User: The target is ribosomal protein L7AE from Bacillota: MSSYLNLLGLAIRANKVSLGEETIVHDIRTKQATLVLIANDASSNTKKKLTDKCKSYGIPYKIVDSREEISQAIGKKNRVAVAIKDEGFTKKFLQLIND

The starting nanobody, numbered sequentially, is: QVQLVESGGGLVQPGGSLRLSCAASGFTFSDYNMNWVRQPPGKGLEWVSGIGPGGDIQVYADSVEGRFTIIRDNDKKMVYLQMTSLKTEDTAVYYCAKDNPFFGSGGEAGFDHEGQGTQVTVSS

A model of the two together, with the target as the first chain:
Amino acid sequence: MSSYLNLLGLAIRANKVSLGEETIVHDIRTKQATLVLIANDASSNTKKKLTDKCKSYGIPYKIVDSREEISQAIGKKNRVAVAIKDEGFTKKFLQLIND
Amino acid sequence: QVQLVESGGGLVQPGGSLRLSCAASGFTFSDYNMNWVRQPPGKGLEWVSGIGPGGDIQVYADSVEGRFTIIRDNDKKMVYLQMTSLKTEDTAVYYCAKDNPFFGSGGEAGFDHEGQGTQVTVSS
Repeated sequence: MSSYLNLLGLAIRANKVSLGEETIVHDIRTKQATLVLIANDASSNTKKKLTDKCKSYGIPYKIVDSREEISQAIGKKNRVAVAIKDEGFTKKFLQLIND
Repeated sequence: QVQLVESGGGLVQPGGSLRLSCAASGFTFSDYNMNWVRQPPGKGLEWVSGIGPGGDIQVYADSVEGRFTIIRDNDKKMVYLQMTSLKTEDTAVYYCAKDNPFFGSGGEAGFDHEGQGTQVTVSS
């Protein structure tokens, strides 16, 4: 399992992750989200909606592994996106994903 | 079977230090995130800290950041929690936990295997 996926498991434990498209969009609009991770196999409509919202509100986002890998890391089913709600976690995610 | 045995708790004054230990067996220790959780008197479980399989990623609850340090030794299958600058609100039973998926268990503490825990009491 990739290092950022292990970190995602820790983030869900720390209650620093939002799940569900409506909740994620809400957290983008209210700037509670500090990073949005989007599965590389999310539909083009989902990718566009989430990336457009992130751009509009100045929230960083990353296209990452498949929904299966993300879902497995957090112990959920069929999750195509997650929002991180913590600056400290976001810094660590960006270090691991970029390099 | 998975076993986690916590030790190192005790009675300390505010500002004091303790080091908790957790001995793990019955699973491939180096494959899992490990966590410390605590249960203050009369309250539910509260997550304290977590550490990734390689030991190079550590995360902390806001309430303990800067005061607690989580460490793992994969050769000895041990997890430690070095606690400093202890406060009365740190009083709790402390458990180590293997990182299990967070689903279907009633929420906040979704851990399949906990030991008896170790009591930390911070009192003047």

Model: Every structure and binding effect discussed here is computed, not measured.

User: What does N to L at position 33 of the nanobody do?

Model: N33 hydrogen-bonds to the backbone of target N6 and rests against L10. The design is predicted to bind more weakly. It has no reliable pose, but leucine's inability to form that bond may contribute.

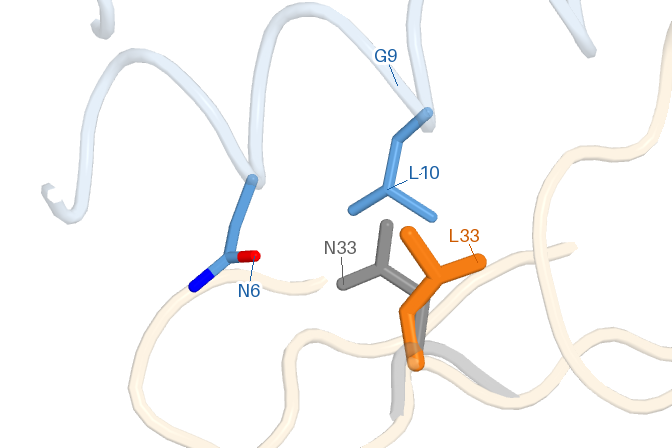
N to L at position 33, overlaid on the earlier pose, with the old side chain gray, the new orange, and target N6, G9 and L10 blue. Dashes in these pictures mark polar contacts in a single prediction; the description keeps to bonds found in a majority of the models.

User: And G to T at position 52?

Model: G52 grazes target L10. Predicted binding is tighter, making this the baseline. T52 lightly touches target N6 and L10, so a small side chain may fill space beside that helix.

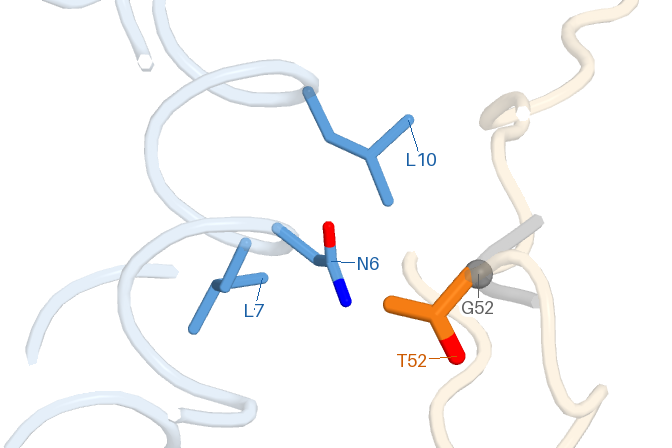
G to T at position 52, near target N6, L7 and L10.

User: What about S to G at position 105?

Model: S105 brushes target K76. Predicted binding hardly changes, so the baseline stays. G105 makes no lasting contact, although the backbone of binder G110 gains a hydrogen bond to target R13.

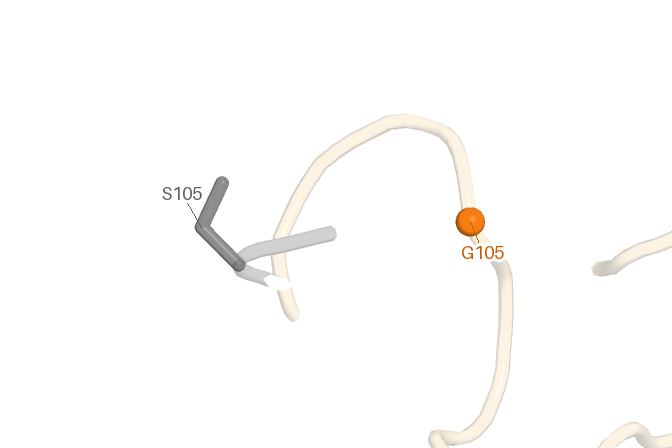
S to G at position 105, with no target residue close enough to show.

User: Suppose that mutation joins F to G at position 102 and F to K at position 103?

Model: F102 lies against target Q72, while F103 and S105 skim target G75 and K76. This design is predicted to bind more tightly and becomes the baseline. G102 and G105 touch the target lightly, K103 has no steady partner, and binder G110 again bonds to target R13. Since G105 alone is neutral, replacing one or both phenylalanines probably matters, perhaps by letting the loop settle.

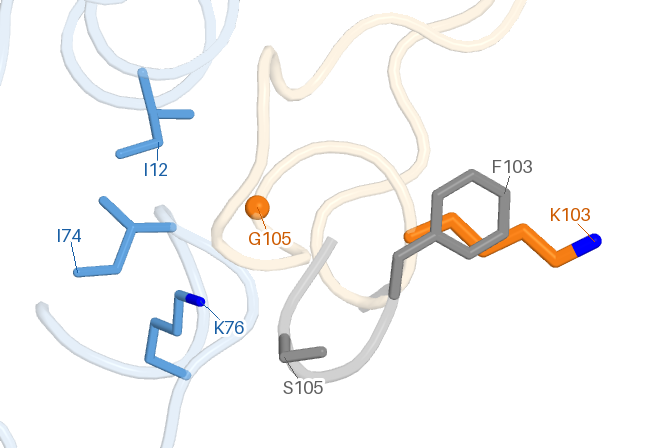
F to K at position 103 and S to G at position 105, near target I12, I74 and K76.

User: Next, P to G at position 53, G to S at position 105 and F to L at position 111?

Model: P53 sits against target N6, G105 grazes target I12, I74 and K76, and F111 leans on target R13. The design is predicted to bind far more weakly. L111 keeps its partner and S105 touches lightly, but G53 loses contact. Losing proline's packing and rigidity is a plausible cause, though not an isolated one.

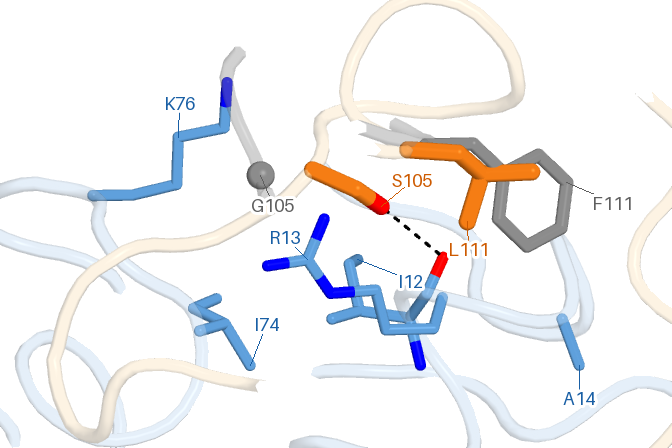
G to S at position 105 and F to L at position 111, near target I12, R13 and K76.

User: How does G to S at position 102 fare?

Model: G102 just reaches target G75. The design is predicted to bind about as tightly as the baseline. S102 has no steady contact, suggesting little depends on that touch.

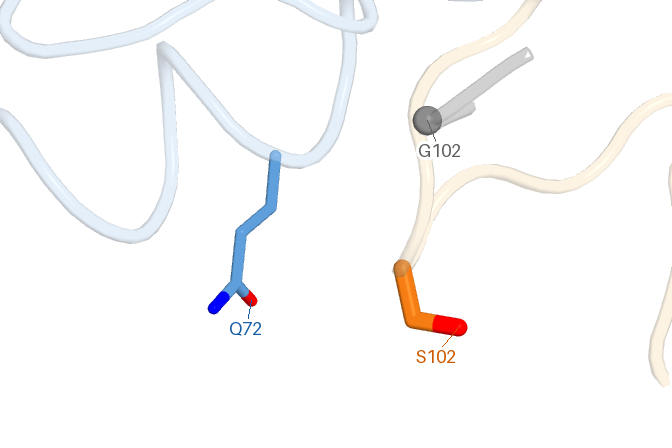
G to S at position 102, near target Q72.

User: What of N to S at position 33, N to D at position 35 and G to N at position 106?

Model: N33 bonds to target N6, N35 brushes target L10 and R13, and G106 skims target K76. Predicted binding is much weaker. D35 gains a salt bridge to target R13, but S33 lacks the bond to N6, and binder G110 loses its bond to R13. Those losses may outweigh the new charge pair.

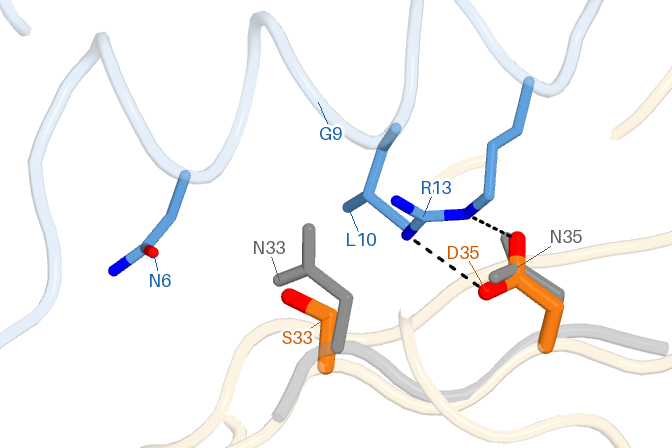
N to S at position 33 and N to D at position 35, near target N6, L10 and R13.

User: And D to K at position 56, G to W at position 106 and G to Y at position 110?

Model: D56 and G106 graze target S3 and K76 respectively, and G110 bonds to target R13. Computed binding is essentially unchanged. K56 has no stable contact, W106 lies against target K76, and Y110 keeps the backbone bond, which needs no particular side chain. The added packing brings no evident net benefit.

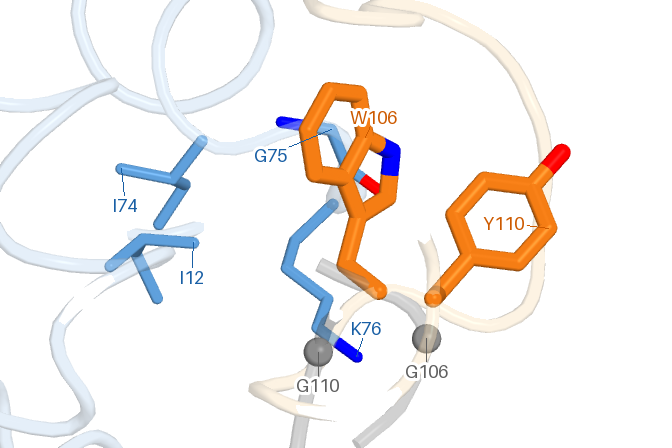
G to W at position 106 and G to Y at position 110, near target I12 and K76.

User: What follows from P to H at position 53, P to N at position 101 and G to D at position 107?

Model: P53 rests on target N6, P101 shares a backbone hydrogen bond with target G75, and G107 brushes target K76. This design is predicted to bind far more weakly. No dependable pose emerges, though removing two prolines may loosen the binding loops.

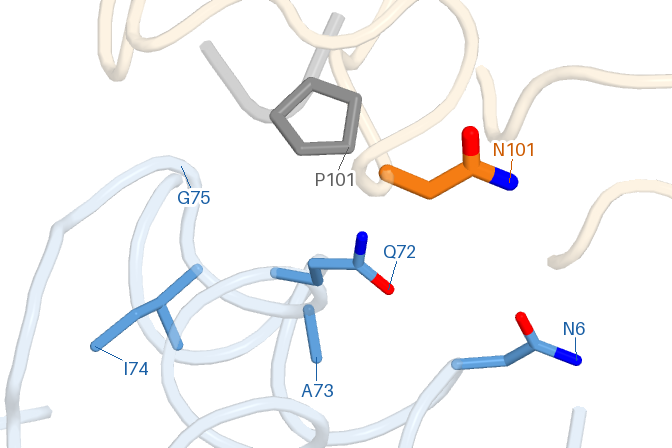
P to N at position 101, near target N6, Q72 and G75.

User: Consider N to P at position 33, V to A at position 59 and D to R at position 112.

Model: N33 bonds to target N6, V59 nestles against target L10, F89 and K92, and D112 has no regular partner. Predicted binding weakens sharply. The pose is uncertain, but proline cannot donate a hydrogen bond and alanine offers less packing surface.

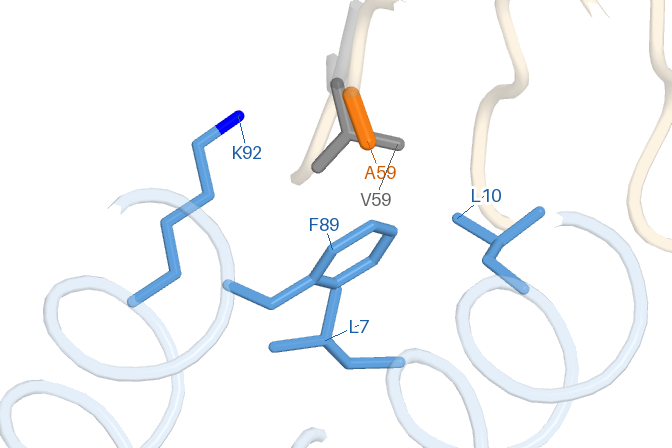
V to A at position 59, near target L10, F89 and K92.

User: How about N to M at position 33, D to Q at position 56 and F to Q at position 111?

Model: N33 contacts target N6 and L10, D56 skims target S3, and F111 lies against target R13. The combination is predicted to bind much more weakly. With no trustworthy pose, lost hydrogen bonding and packing are only possible explanations.

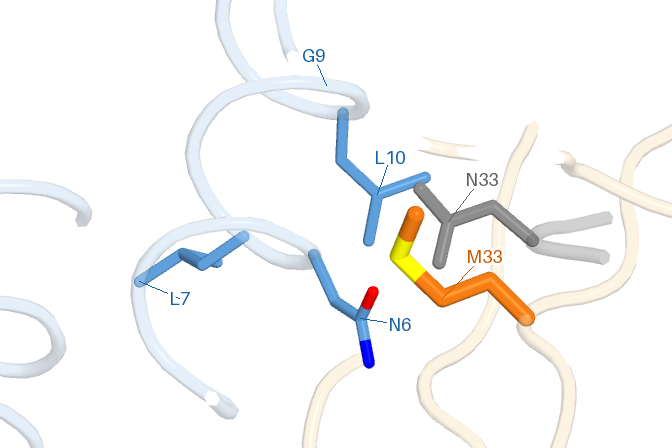
N to M at position 33, near target N6 and L10.

User: What does G to R at position 104 do?

Model: G104 lightly touches target R13. Predicted binding stays about level. R104 only grazes target G75, apparently finding no partner for its charge.

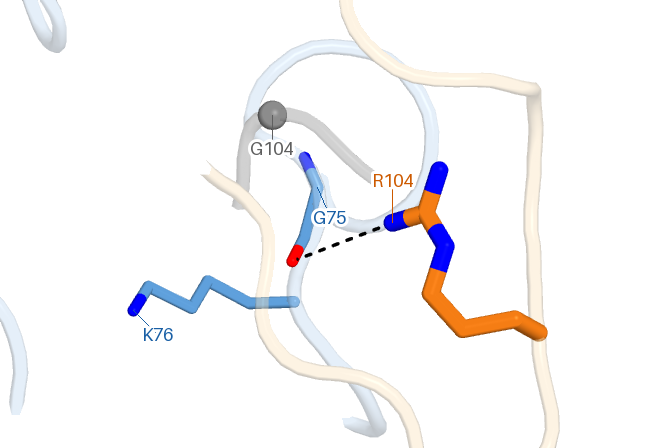
G to R at position 104, near target G75 and K76.

User: And G to F at position 50, D to L at position 56 and V to Q at position 59?

Model: G50 and D56 brush target L10 and S3 respectively, while V59 packs against target L10, F89 and K92. Binding is predicted to be far weaker. The pose is unreliable, though a ring replacing glycine could crowd the target helix.

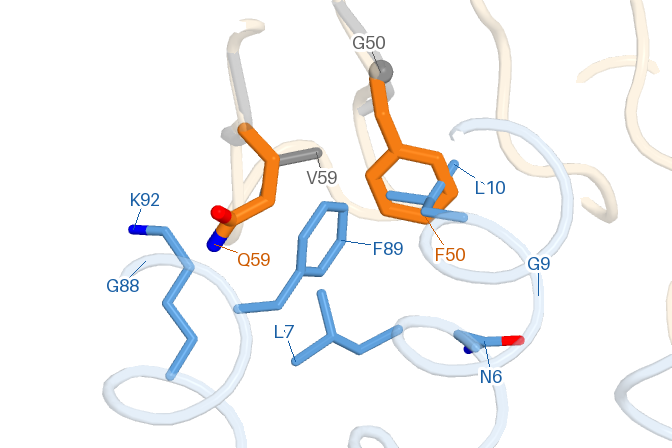
V to Q at position 59 and G to F at position 50, overlaid on the earlier pose near target L10, F89 and K92.

User: What about T to S at position 52, E to V at position 108 and F to L at position 111?

Model: T52 grazes target N6 and L10, E108 has no steady contact, and F111 leans on target R13. The design is predicted to bind more tightly and becomes the baseline. S52 and L111 keep those contacts, and V108 brushes target R13. Binder G110 loses its bond, but the backbones of G105 and G107 now bond to target R13 and I12 respectively, and binder I57 packs against target S3. A resettled loop may explain the gain, though no single mutation can be credited.

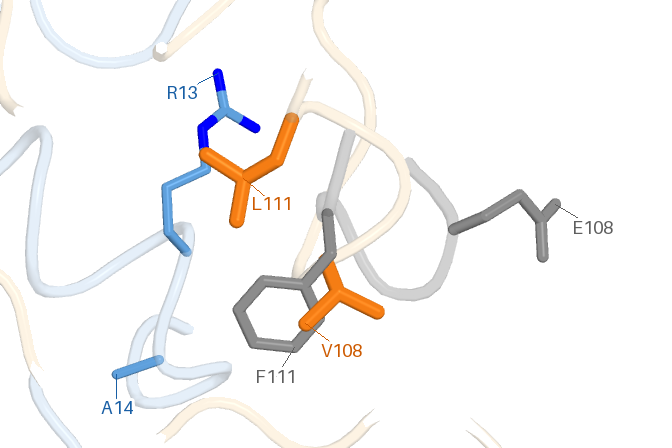
F to L at position 111 and E to V at position 108, near target R13 and A14.

User: Next, D to S at position 56, G to S at position 104 and V to I at position 108?

Model: D56 skims target S3, the G104 backbone bonds to target K76, and V108 grazes target R13. Predicted binding is much the same. I108 keeps its light touch and S56 has none. S104 loses its bond, as does the backbone of binder Q58 with target K92, so neither bond seems essential.

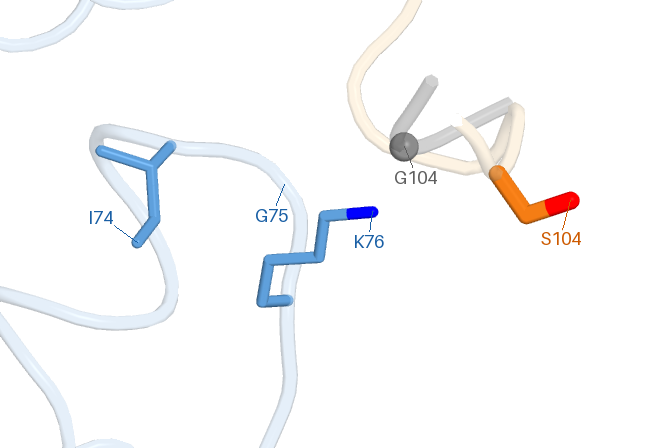
G to S at position 104, near target I74, G75 and K76.

User: How do N to G at position 33, D to N at position 99 and L to P at position 111 fare?

Model: N33 bonds to target N6, while D99 and L111 hold target R13 by a salt bridge and packing. This design is predicted to bind more weakly. Those interactions disappear, along with the backbone bonds of binder G105 and G107. Binder N35 now packs against target R13, apparently too little to compensate.

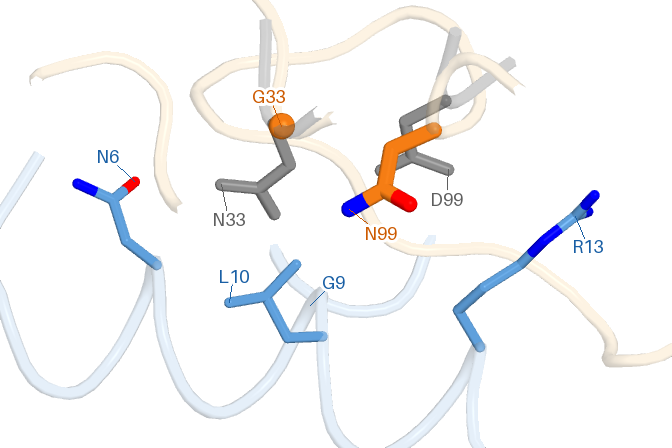
D to N at position 99 and N to G at position 33, near target N6, L10 and R13.

User: And G to R at position 107?

Model: G107 pairs backbone to backbone with target I12. Predicted binding is far weaker. R107 rests on target N15 instead, and binder G105 loses its bond to target R13. The loop probably needs glycine's small size or flexibility here.

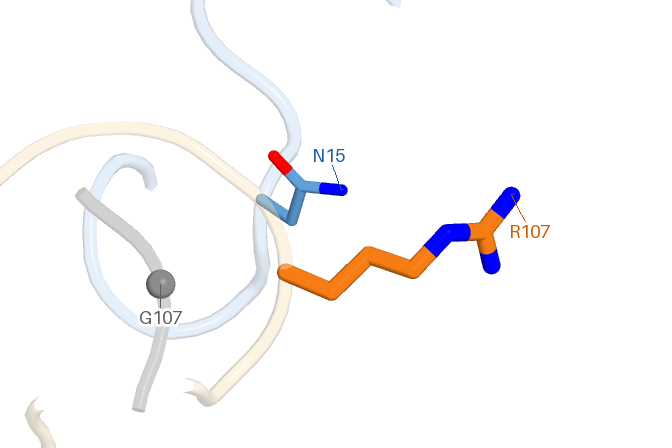
G to R at position 107, near target N15.

User: What of D to Q at position 56, V to I at position 59 and G to E at position 105?

Model: D56 brushes target S3, V59 sits against target L10, F89 and K92, and G105 bonds to target R13. The design is predicted to bind much more weakly. I59 and E105 keep those contacts, while Q56 loses its touch and binder Q58 its bond to target K92. The contacts do not explain so large a drop.

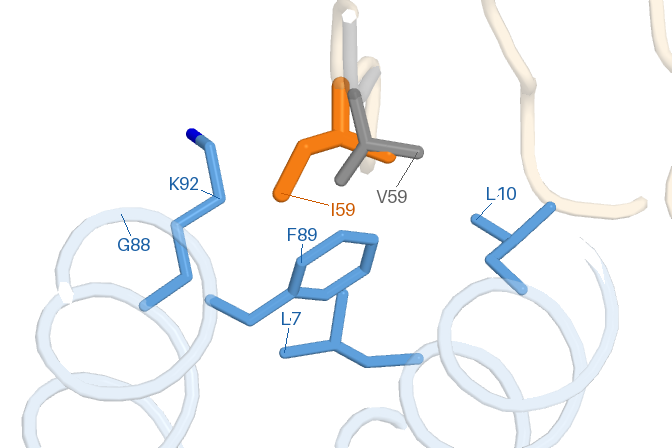
V to I at position 59, near target L10, F89 and K92.

User: How about N to T at position 33, V to Q at position 59 and G to E at position 106?

Model: N33 bonds to target N6, V59 meets target L10, F89 and K92, and G106 skims target I12 and R13. Predicted binding is about equal to the baseline's. T33 loses the bond, Q59 packs only against target F89, and binder S52 replaces P53 against target N6. E106 forms a salt bridge with target K76, which may offset the losses.

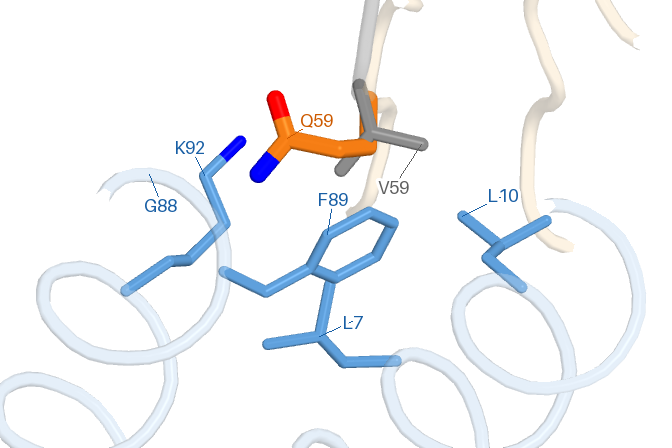
V to Q at position 59, near target L10, F89 and K92.

User: Which design ranks highest overall?

Model: The last baseline, which differs from the start by S52, G102, K103, G105, V108 and L111, and is predicted to bind far more tightly than it: QVQLVESGGGLVQPGGSLRLSCAASGFTFSDYNMNWVRQPPGKGLEWVSGISPGGDIQVYADSVEGRFTIIRDNDKKMVYLQMTSLKTEDTAVYYCAKDNPGKGGGGVAGLDHEGQGTQVTVSS

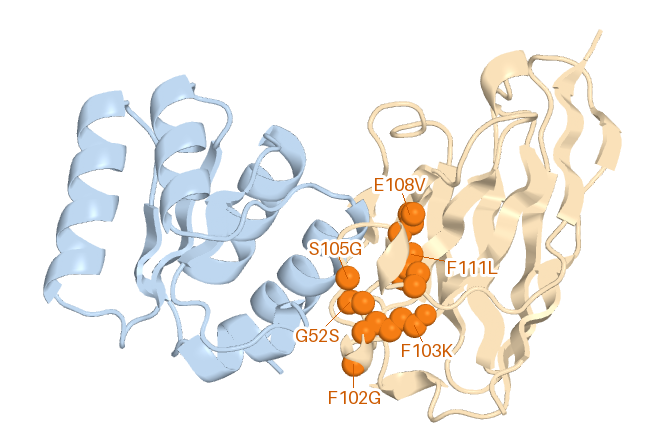
The final complex, with the target pale blue, the binder pale orange and side chains that differ from the start as orange spheres.

User: What does this target want from a binder?

Model: The predictions favor a close fit along the target helix bearing N6, L10 and R13. On the binder, that means a hydrogen-bonding asparagine at 33, a small serine or threonine at 52, proline at 53, and hydrophobic I57 and V59, the latter reaching target F89 and K92. Target R13 is best met by the binder's acidic D99, with W47 and L111 packed against it, while glycines at binder positions 105 and 107 bring the backbone up to target R13 and I12.

They disfavor leucine at binder position 33, arginine at 107 and keeping both phenylalanines at 102 and 103. Combined mutations also caution, less conclusively, against bulk at 50 or replacing the prolines at 53 and 101. An added salt bridge is not enough to tighten predicted binding in designs that also give up existing hydrogen bonds.